# Substitutions in a minibinder against Head Tail Connector Protein

Target sequence: MSDVVGAVDLETAKKQLRVEYTEDDALITAYIAAATAQCEQICGREIVKRTDSNALCESVDTVPAAVKTWVLLTVTDLYEKRGASESPVATGRRFYDHLLDGYRTF

Starting minibinder: SRERVEELLRKVERIIERHKGALSSEARYDQLAKAGLGRGQSDEELEELKREADRRFEEARRRGRRHAARMWRALVMAVDVVRTQRAERREAQ

Predicted complex (target, then binder):
């Protein structure tokens, strides 16, 4: 999770979540990083380039819509469950995971 | 058509009424798929669905109806998924 360049910026995620206050900015930023890290694990490549010559994108501005949508859905899941006492994060394939199929390495 | 849009919106209203407790994100999208989202809606129908879902999301949020707001937001996002899938398929040709 450290060193991950988020696939969406904070303002985009806040608009999706309809959060206008700043108290959760650090939390939402952490969720963007976590969702992006999971995306990178699924795809087998960096999404926004840090050191990987096979990274998908040079900058956040060029992240494909399918990848942004996947990350935003995952951030939404994490944010909606932030106060859940007994509900673990789902570990199975999500209905939207297919959005990443075209961006996987083999 | 407007009739198909209105029918799907009514199905979402029934989902909200039936599920008064929290649904997981996956369960919300499963319910939307069962209601018919992603099956033959035109681009115009998808645009109308998103517009209506966004309007209903804002109303539910203002009234503090958390579960309803989550369900309408799920519809807004699910429309984006369907539109993204269609765009990706066109480019793959």
């Amino acid at each position: 999770m450290s060193d991950v360049v988020g696939a969406v910026d904070l303002e985009t995620a806040k608009k999706q979540l309809r959060v206008e206050y700043t108290e959760d900015d650090a939390l939402i930023t952490a969720y963007i990083a976590a969702a992006t890290a999971q995306c990178e694990q699924i795809c087998g490549r960096e999404i926004v380039k840090r050191t990987d010559s096979n990274a998908l994108c040079e900058s956040v501005d060029t992240v494909p819509a399918a990848v942004k949508t996947w990350v935003l859905l995952t951030v939404t899941d994490l944010y909606e469950k932030r106060g859940a006492s007994e509900s673990p994060v789902a570990t199975g394939r999500r209905f939207y995971d297919h959005l990443l199929d075209g961006y996987r390495t083999f | 058509s407007r009739e198909r849009v209105e029918e799907l919106l009514r199905k979402v209203e029934r989902i909200i009424e039936r599920h008064k407790g929290a649904l997981s994100s996956e369960a919300r999208y499963d319910q939307l798929a069962k209601a018919g989202l992603g099956r033959g809606q035109s681009d115009e129908e998808l645009e109308e669905l998103k517009r209506e879902a966004d309007r209903r999301f804002e109303e539910a949020r203002r009234r503090g109806r958390r579960h309803a707001a989550r369900m309408w937001r799920a519809l807004v996002m699910a429309v984006d998924v369907v539109r993204t899938q269609r765009a990706e398929r066109r480019e793959a040709q």

All structures and binding effects described here are computed estimates that no experiment has tested.

## Helices 2 to 4 and the target's charged residues

The first step, E26I in binder helix 2, scores below the starting design. Glu26 only grazes the target's Arg94, yet with isoleucine the complex cannot be modeled reliably. An acid may suit this basic neighborhood better than a hydrocarbon, although so faint a contact explains little.

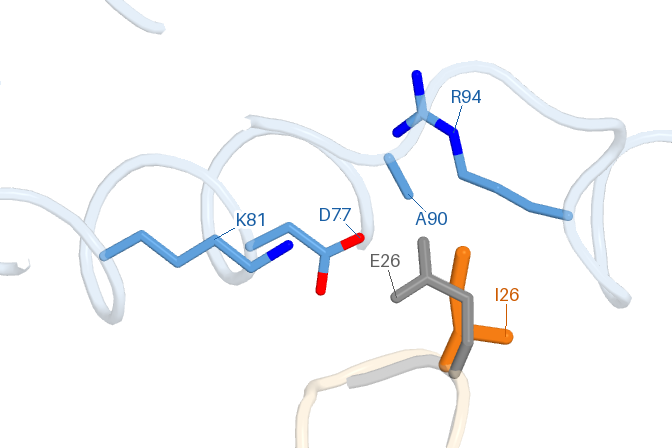
E26I overlaid on the earlier pose near target Asp77, Lys81 and Arg94, with the old side chain gray, the new one orange and target residues blue. Only one of the repeated predictions is pictured each time, with dashes for its possible hydrogen bonds; the text goes by what most predictions agree on, which may be fewer bonds.

R66K, in helix 4, scores level with the incumbent, the best design so far, and is not kept. Neither side chain touches the target consistently, and both are positive. New packing elsewhere, including binder Tyr29 against target Tyr96, brings no net benefit.

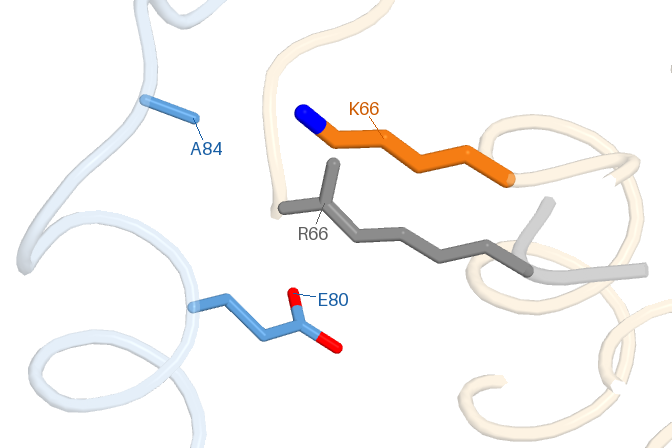
R66K with target Glu80 and Ala84.

Together, D54L and R73E score below the incumbent. Asp54 in helix 3 forms a salt bridge with target Arg18, and Arg73 in helix 4 forms one with target Glu80. Leucine removes the first pairing, while glutamate would turn the second into a repulsion. The variant has no dependable binding mode, and either substitution could be responsible.

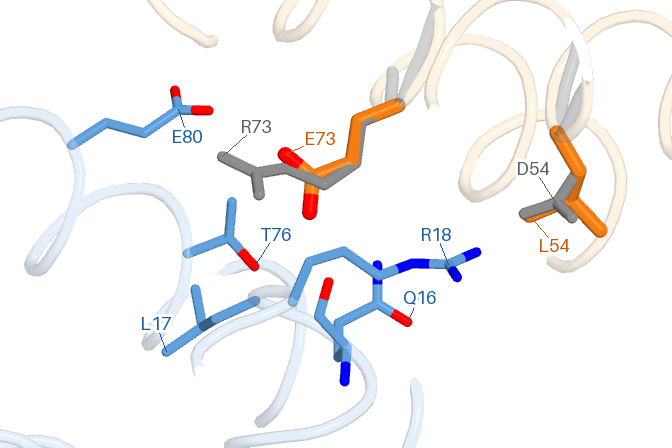
D54L and R73E overlaid on the earlier pose near target Arg18 and Glu80.

With E58D in helix 3, the score is essentially unchanged. Glu58 brushes target Arg18, whereas the shorter aspartate makes a salt bridge to it. The bridge may add little because binder Asp54 already pairs with that arginine. The starting design remains the incumbent.

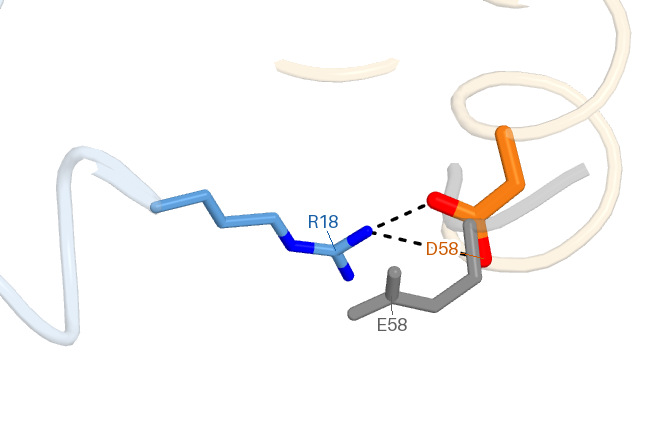
E58D beside target Arg18.

## Helix 4 along the target's nonpolar surface

The pair M77L and V81F scores below the incumbent. Binder Met77 rests against target Leu73, while binder Val81 lies at the edge of contact with target Leu73, Phe95 and His98. After both changes, the binder's placement is uncertain. A phenyl ring may be too bulky for the space around valine, but this step cannot separate the two substitutions.

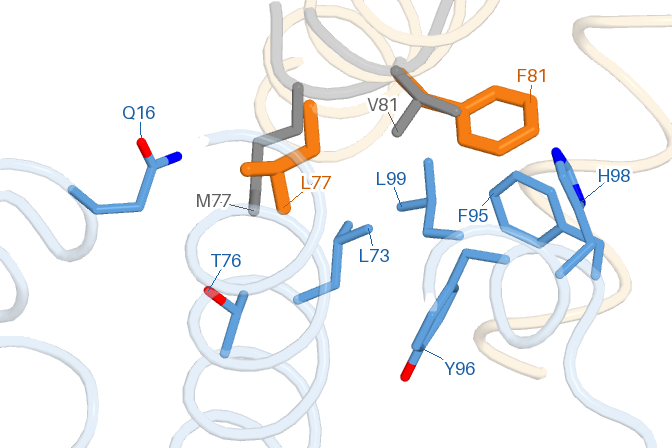
M77L and V81F among target Leu73, Thr76, Phe95 and His98.

E88M, farther along helix 4, also scores below the starting design. Glu88 hydrogen bonds to target Tyr103, and methionine is a poor substitute for a carboxylate as an acceptor. Losing that bond may explain why no convincing complex emerges.

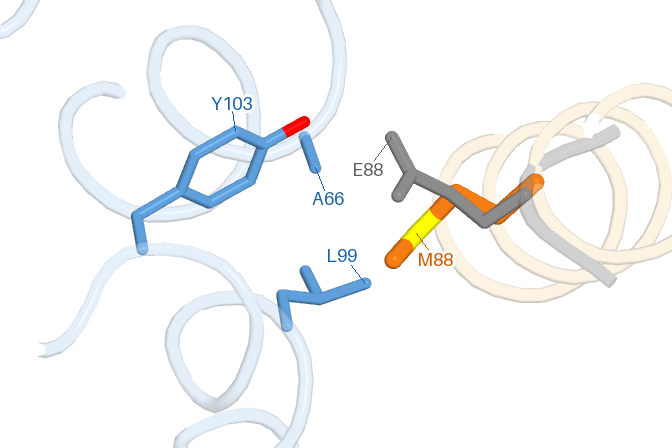
E88M near target Ala66, Leu99 and Tyr103.

M77L alone scores far above the starting design and becomes the incumbent. Where methionine packs against target Leu73, leucine also reaches Gln16 and Thr76. Elsewhere, binder Tyr29 adds packing with target Tyr96, and binder Arg61 lies against target Arg18 and hydrogen bonds to its backbone. The branched, less flexible leucine plausibly seats the helix better. The result also implicates V81F in the earlier pair's decline.

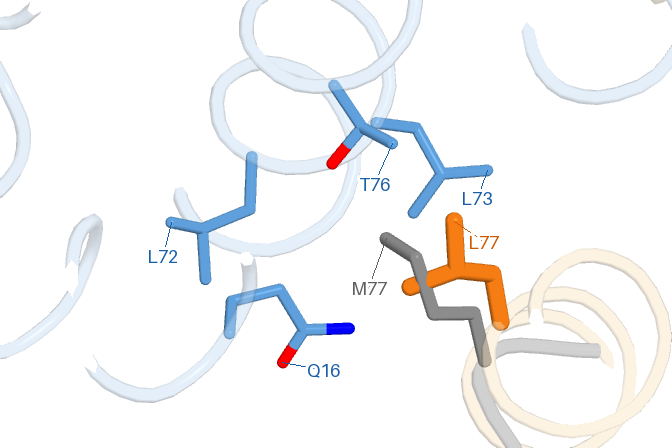
M77L with target Gln16, Leu72, Leu73 and Thr76.

Combining Y29F with L77E gives a score far below the new incumbent. Binder Tyr29 lies against target Phe95 and Tyr96, and phenylalanine keeps its ring while losing the hydroxyl. Glutamate at binder position 77 would put a charge against target Leu73, where shedding water is costly. This is the likelier reason that the model finds no reliable pose, though neither change is tested alone.

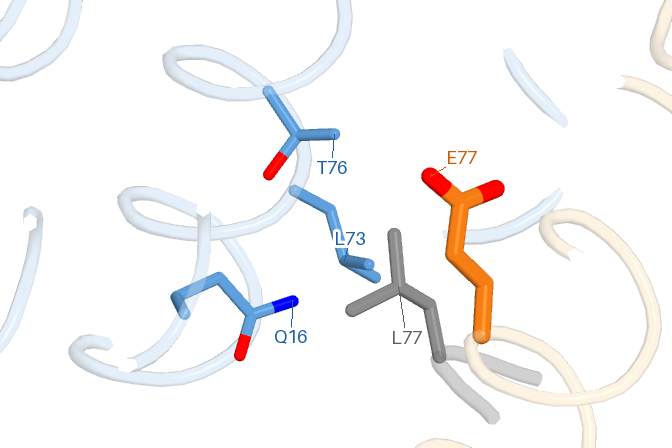
L77E facing target Gln16, Leu73 and Thr76.

## Polar contacts on helices 2 and 4

Repeated on the Leu77 design, E26I scores far below the incumbent. Here binder Glu26 packs against target Arg94 and hydrogen bonds to the backbone of Phe95. An isoleucine side chain offers neither charge nor a hydrogen bond, which may be why the pose is again unresolved.

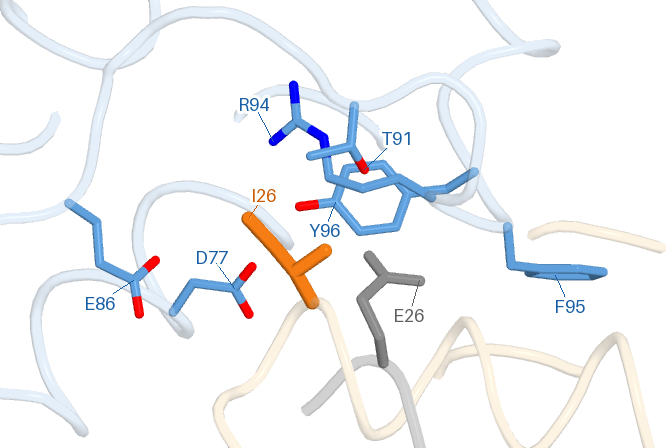
E26I near target Arg94, Phe95 and Tyr96.

R70K with Q85E, both in helix 4, scores above the incumbent, and both are carried forward. Lys70 retains the arginine's packing on target Glu80 but gives up its hydrogen bond to that residue's backbone. Gln85 only skims target His98 and Leu99 in the preceding design, whereas Glu85 packs against His98 and hydrogen bonds to it. A carboxylate is a good partner for histidine, but the gain belongs to the pair.

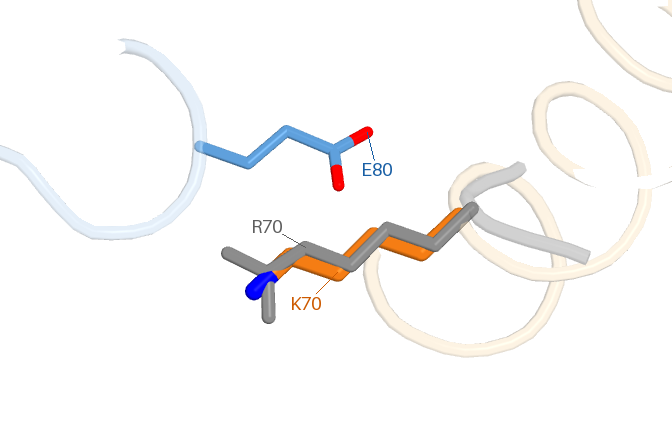
R70K beside target Glu80.

## Binder positions 26 and 84 and the surrounding interface

The combination of H19Y, E26D and T84V scores below the incumbent. Binder position 19, in a loop, has no persistent target contact with either residue. Asp26 scarcely reaches target Arg94 and Phe95, losing the glutamate's backbone hydrogen bond. In helix 4, Thr84 packs on target Ala66 and Leu99 and hydrogen bonds to Thr69, whereas valine packs on Ala65 and Ala66.

Binder Arg73 also loses its salt bridge to target Glu80 and approaches the like-charged Arg18, while binder Arg61 loses its bond to the Arg18 backbone. These shifts may account for the decline, but cannot be traced to one substitution.

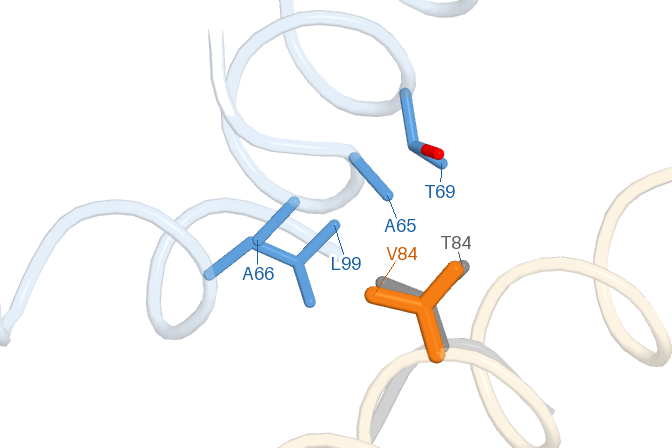
T84V with target Ala65, Ala66, Thr69 and Leu99.

E3R, E26D and H67D together score on a par with the incumbent and are not retained. Binder positions 3 (helix 1) and 67 (helix 4) make no lasting target contact before or after. Asp26 again falls nearly out of reach of target Arg94 and Phe95. Unless the other changes compensate, a shorter acid is tolerated here, so the backbone bond alone may not explain the cost of isoleucine.

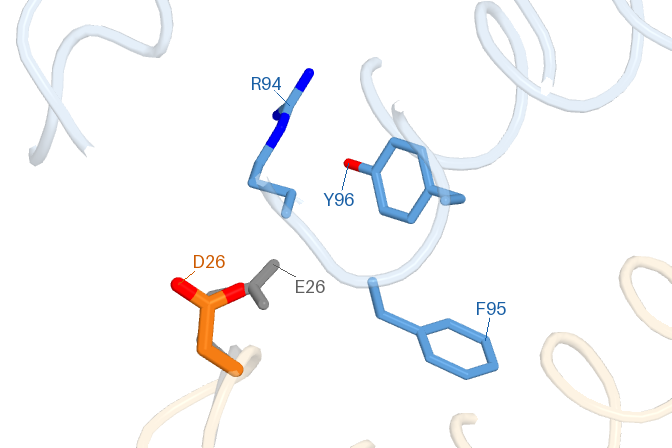
E26D with target Arg94, Phe95 and Tyr96.

S25A, T84I and R86N yield a score far below the incumbent. In helix 2, alanine removes the hydrogen bond from Ser25 to target Asp77 and only brushes target Lys81. Ile84 packs on target Ala65, Ala66, Thr69 and Leu99 but lacks the threonine's hydrogen bond, and binder position 86 stays out of steady contact. Binder Glu26 loses its hold on target Arg94 and Phe95, and binder Arg28 its salt bridge to Glu80. Broader packing at position 84 apparently cannot offset a loosened helix 2, whichever substitution causes it.

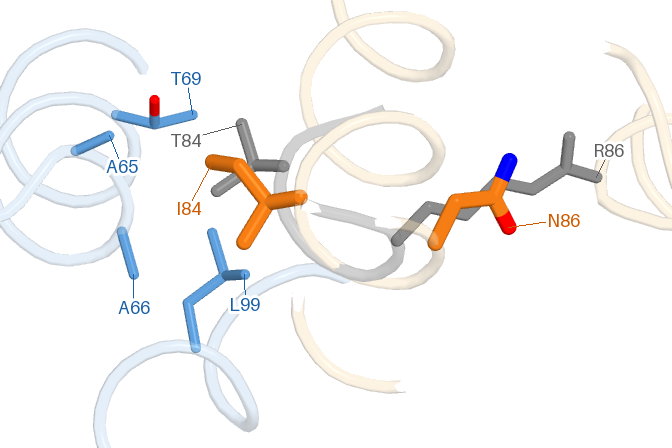
T84I and R86N, with target Ala65, Ala66, Thr69 and Leu99.

## Target Glu80 and the length of helix 4

On its own, K70E scores below the incumbent. Binder Lys70 lies against target Glu80, and glutamate no longer holds that contact. Repulsion between the two acids is a reasonable explanation.

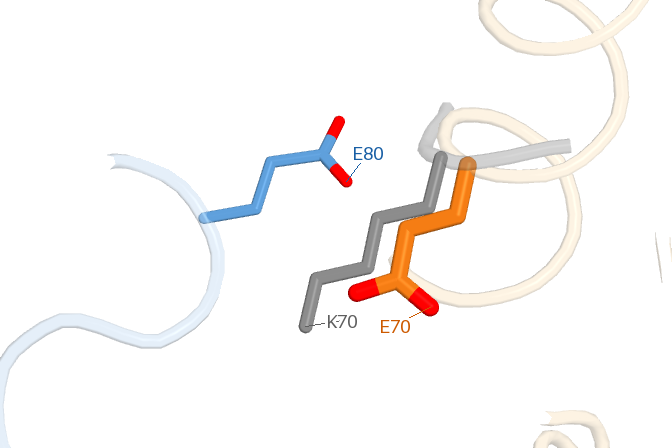
K70E near target Glu80.

A score far below the incumbent follows R28Q with E88M. Glutamine cannot reproduce the salt bridge from Arg28 in helix 2 to target Glu80. Methionine replaces binder Glu88, which packs on target Ala66 and hydrogen bonds to Tyr103. No trustworthy pose results. Since E88M is unfavorable alone in the starting design, the share owed to R28Q is unknown.

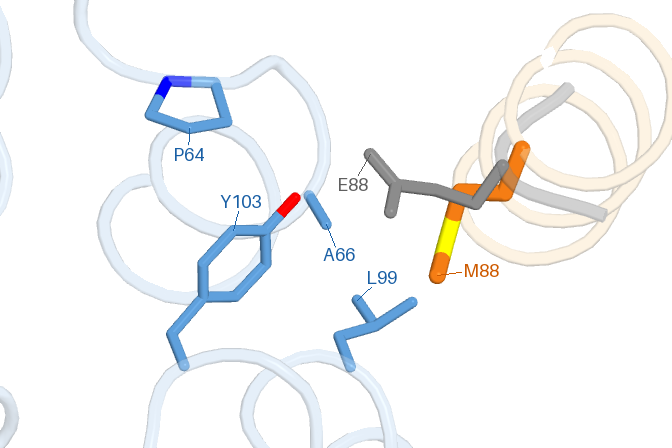
E88M with target Pro64, Ala66, Leu99 and Tyr103.

H67D, R83Q and T84V, all in helix 4, score above the incumbent and are adopted. Binder positions 67 and 83 have no steady target contact in either design. Val84 packs on target Ala65 and Ala66, giving up the threonine's contact with Leu99 and its hydrogen bond to Thr69. A small nonpolar group plausibly suits these alanines, and the other changes make the binder less positive. However, T84V also appears in a lower-scoring combination, so the contacts do not settle the source of the gain.

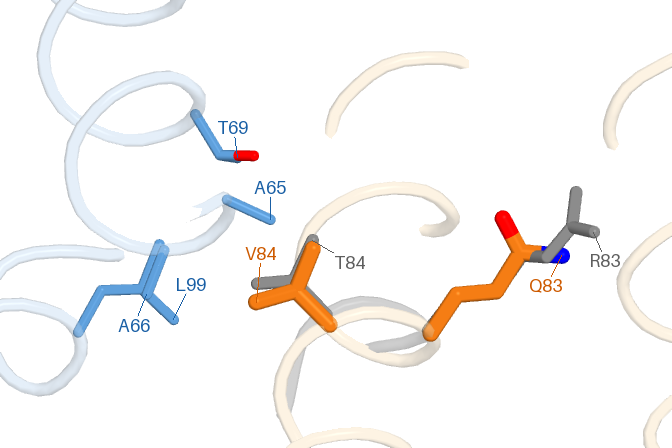
T84V and R83Q, with target Ala65, Ala66, Thr69 and Leu99.

## The resulting interface

The best design carries H67D, R70K, M77L, R83Q, T84V and Q85E. It scores far above the starting design, and its interface is predicted with confidence.

Its sequence is: SRERVEELLRKVERIIERHKGALSSEARYDQLAKAGLGRGQSDEELEELKREADRRFEEARRRGRRDAAKMWRALVLAVDVVQVERAERREAQ

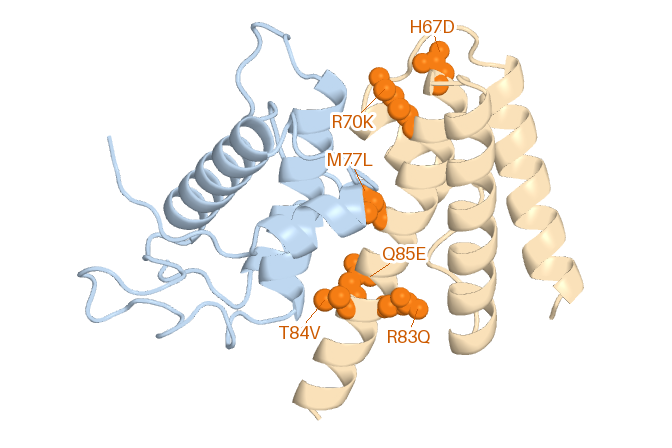
The final complex, with the target pale blue, the binder pale orange and side chains that differ from the start as orange spheres.

The predictions favor a nonpolar core of modest-sized side chains on binder helix 4. Leu77, the only isolated improvement, meets target Gln16, Leu73 and Thr76. Binder Ala78 and Val81 join the aromatic Tyr29 around target Phe95, and Val84 covers target Ala65 and Ala66.

Around this core, the models favor complementary polar groups. Target Glu80 takes the basic binder residues Arg28, Lys70 and Arg73. Target Arg18 takes the acids Asp54 and Glu58, with packing from binder Phe57 and Arg61. Binder Ser25 hydrogen bonds to target Asp77, an acid at binder position 26 lies near target Arg94, and binder Glu85 and Glu88 bond to target His98 and Tyr103.

The predictions argue against isoleucine at binder position 26, methionine at 88, an acid at 70 and a bulky ring at 81. With less certainty, because the evidence comes from combined substitutions, they also disfavor a charge at 77 and the loss of the polar contacts at 25, 28, 54 and 73.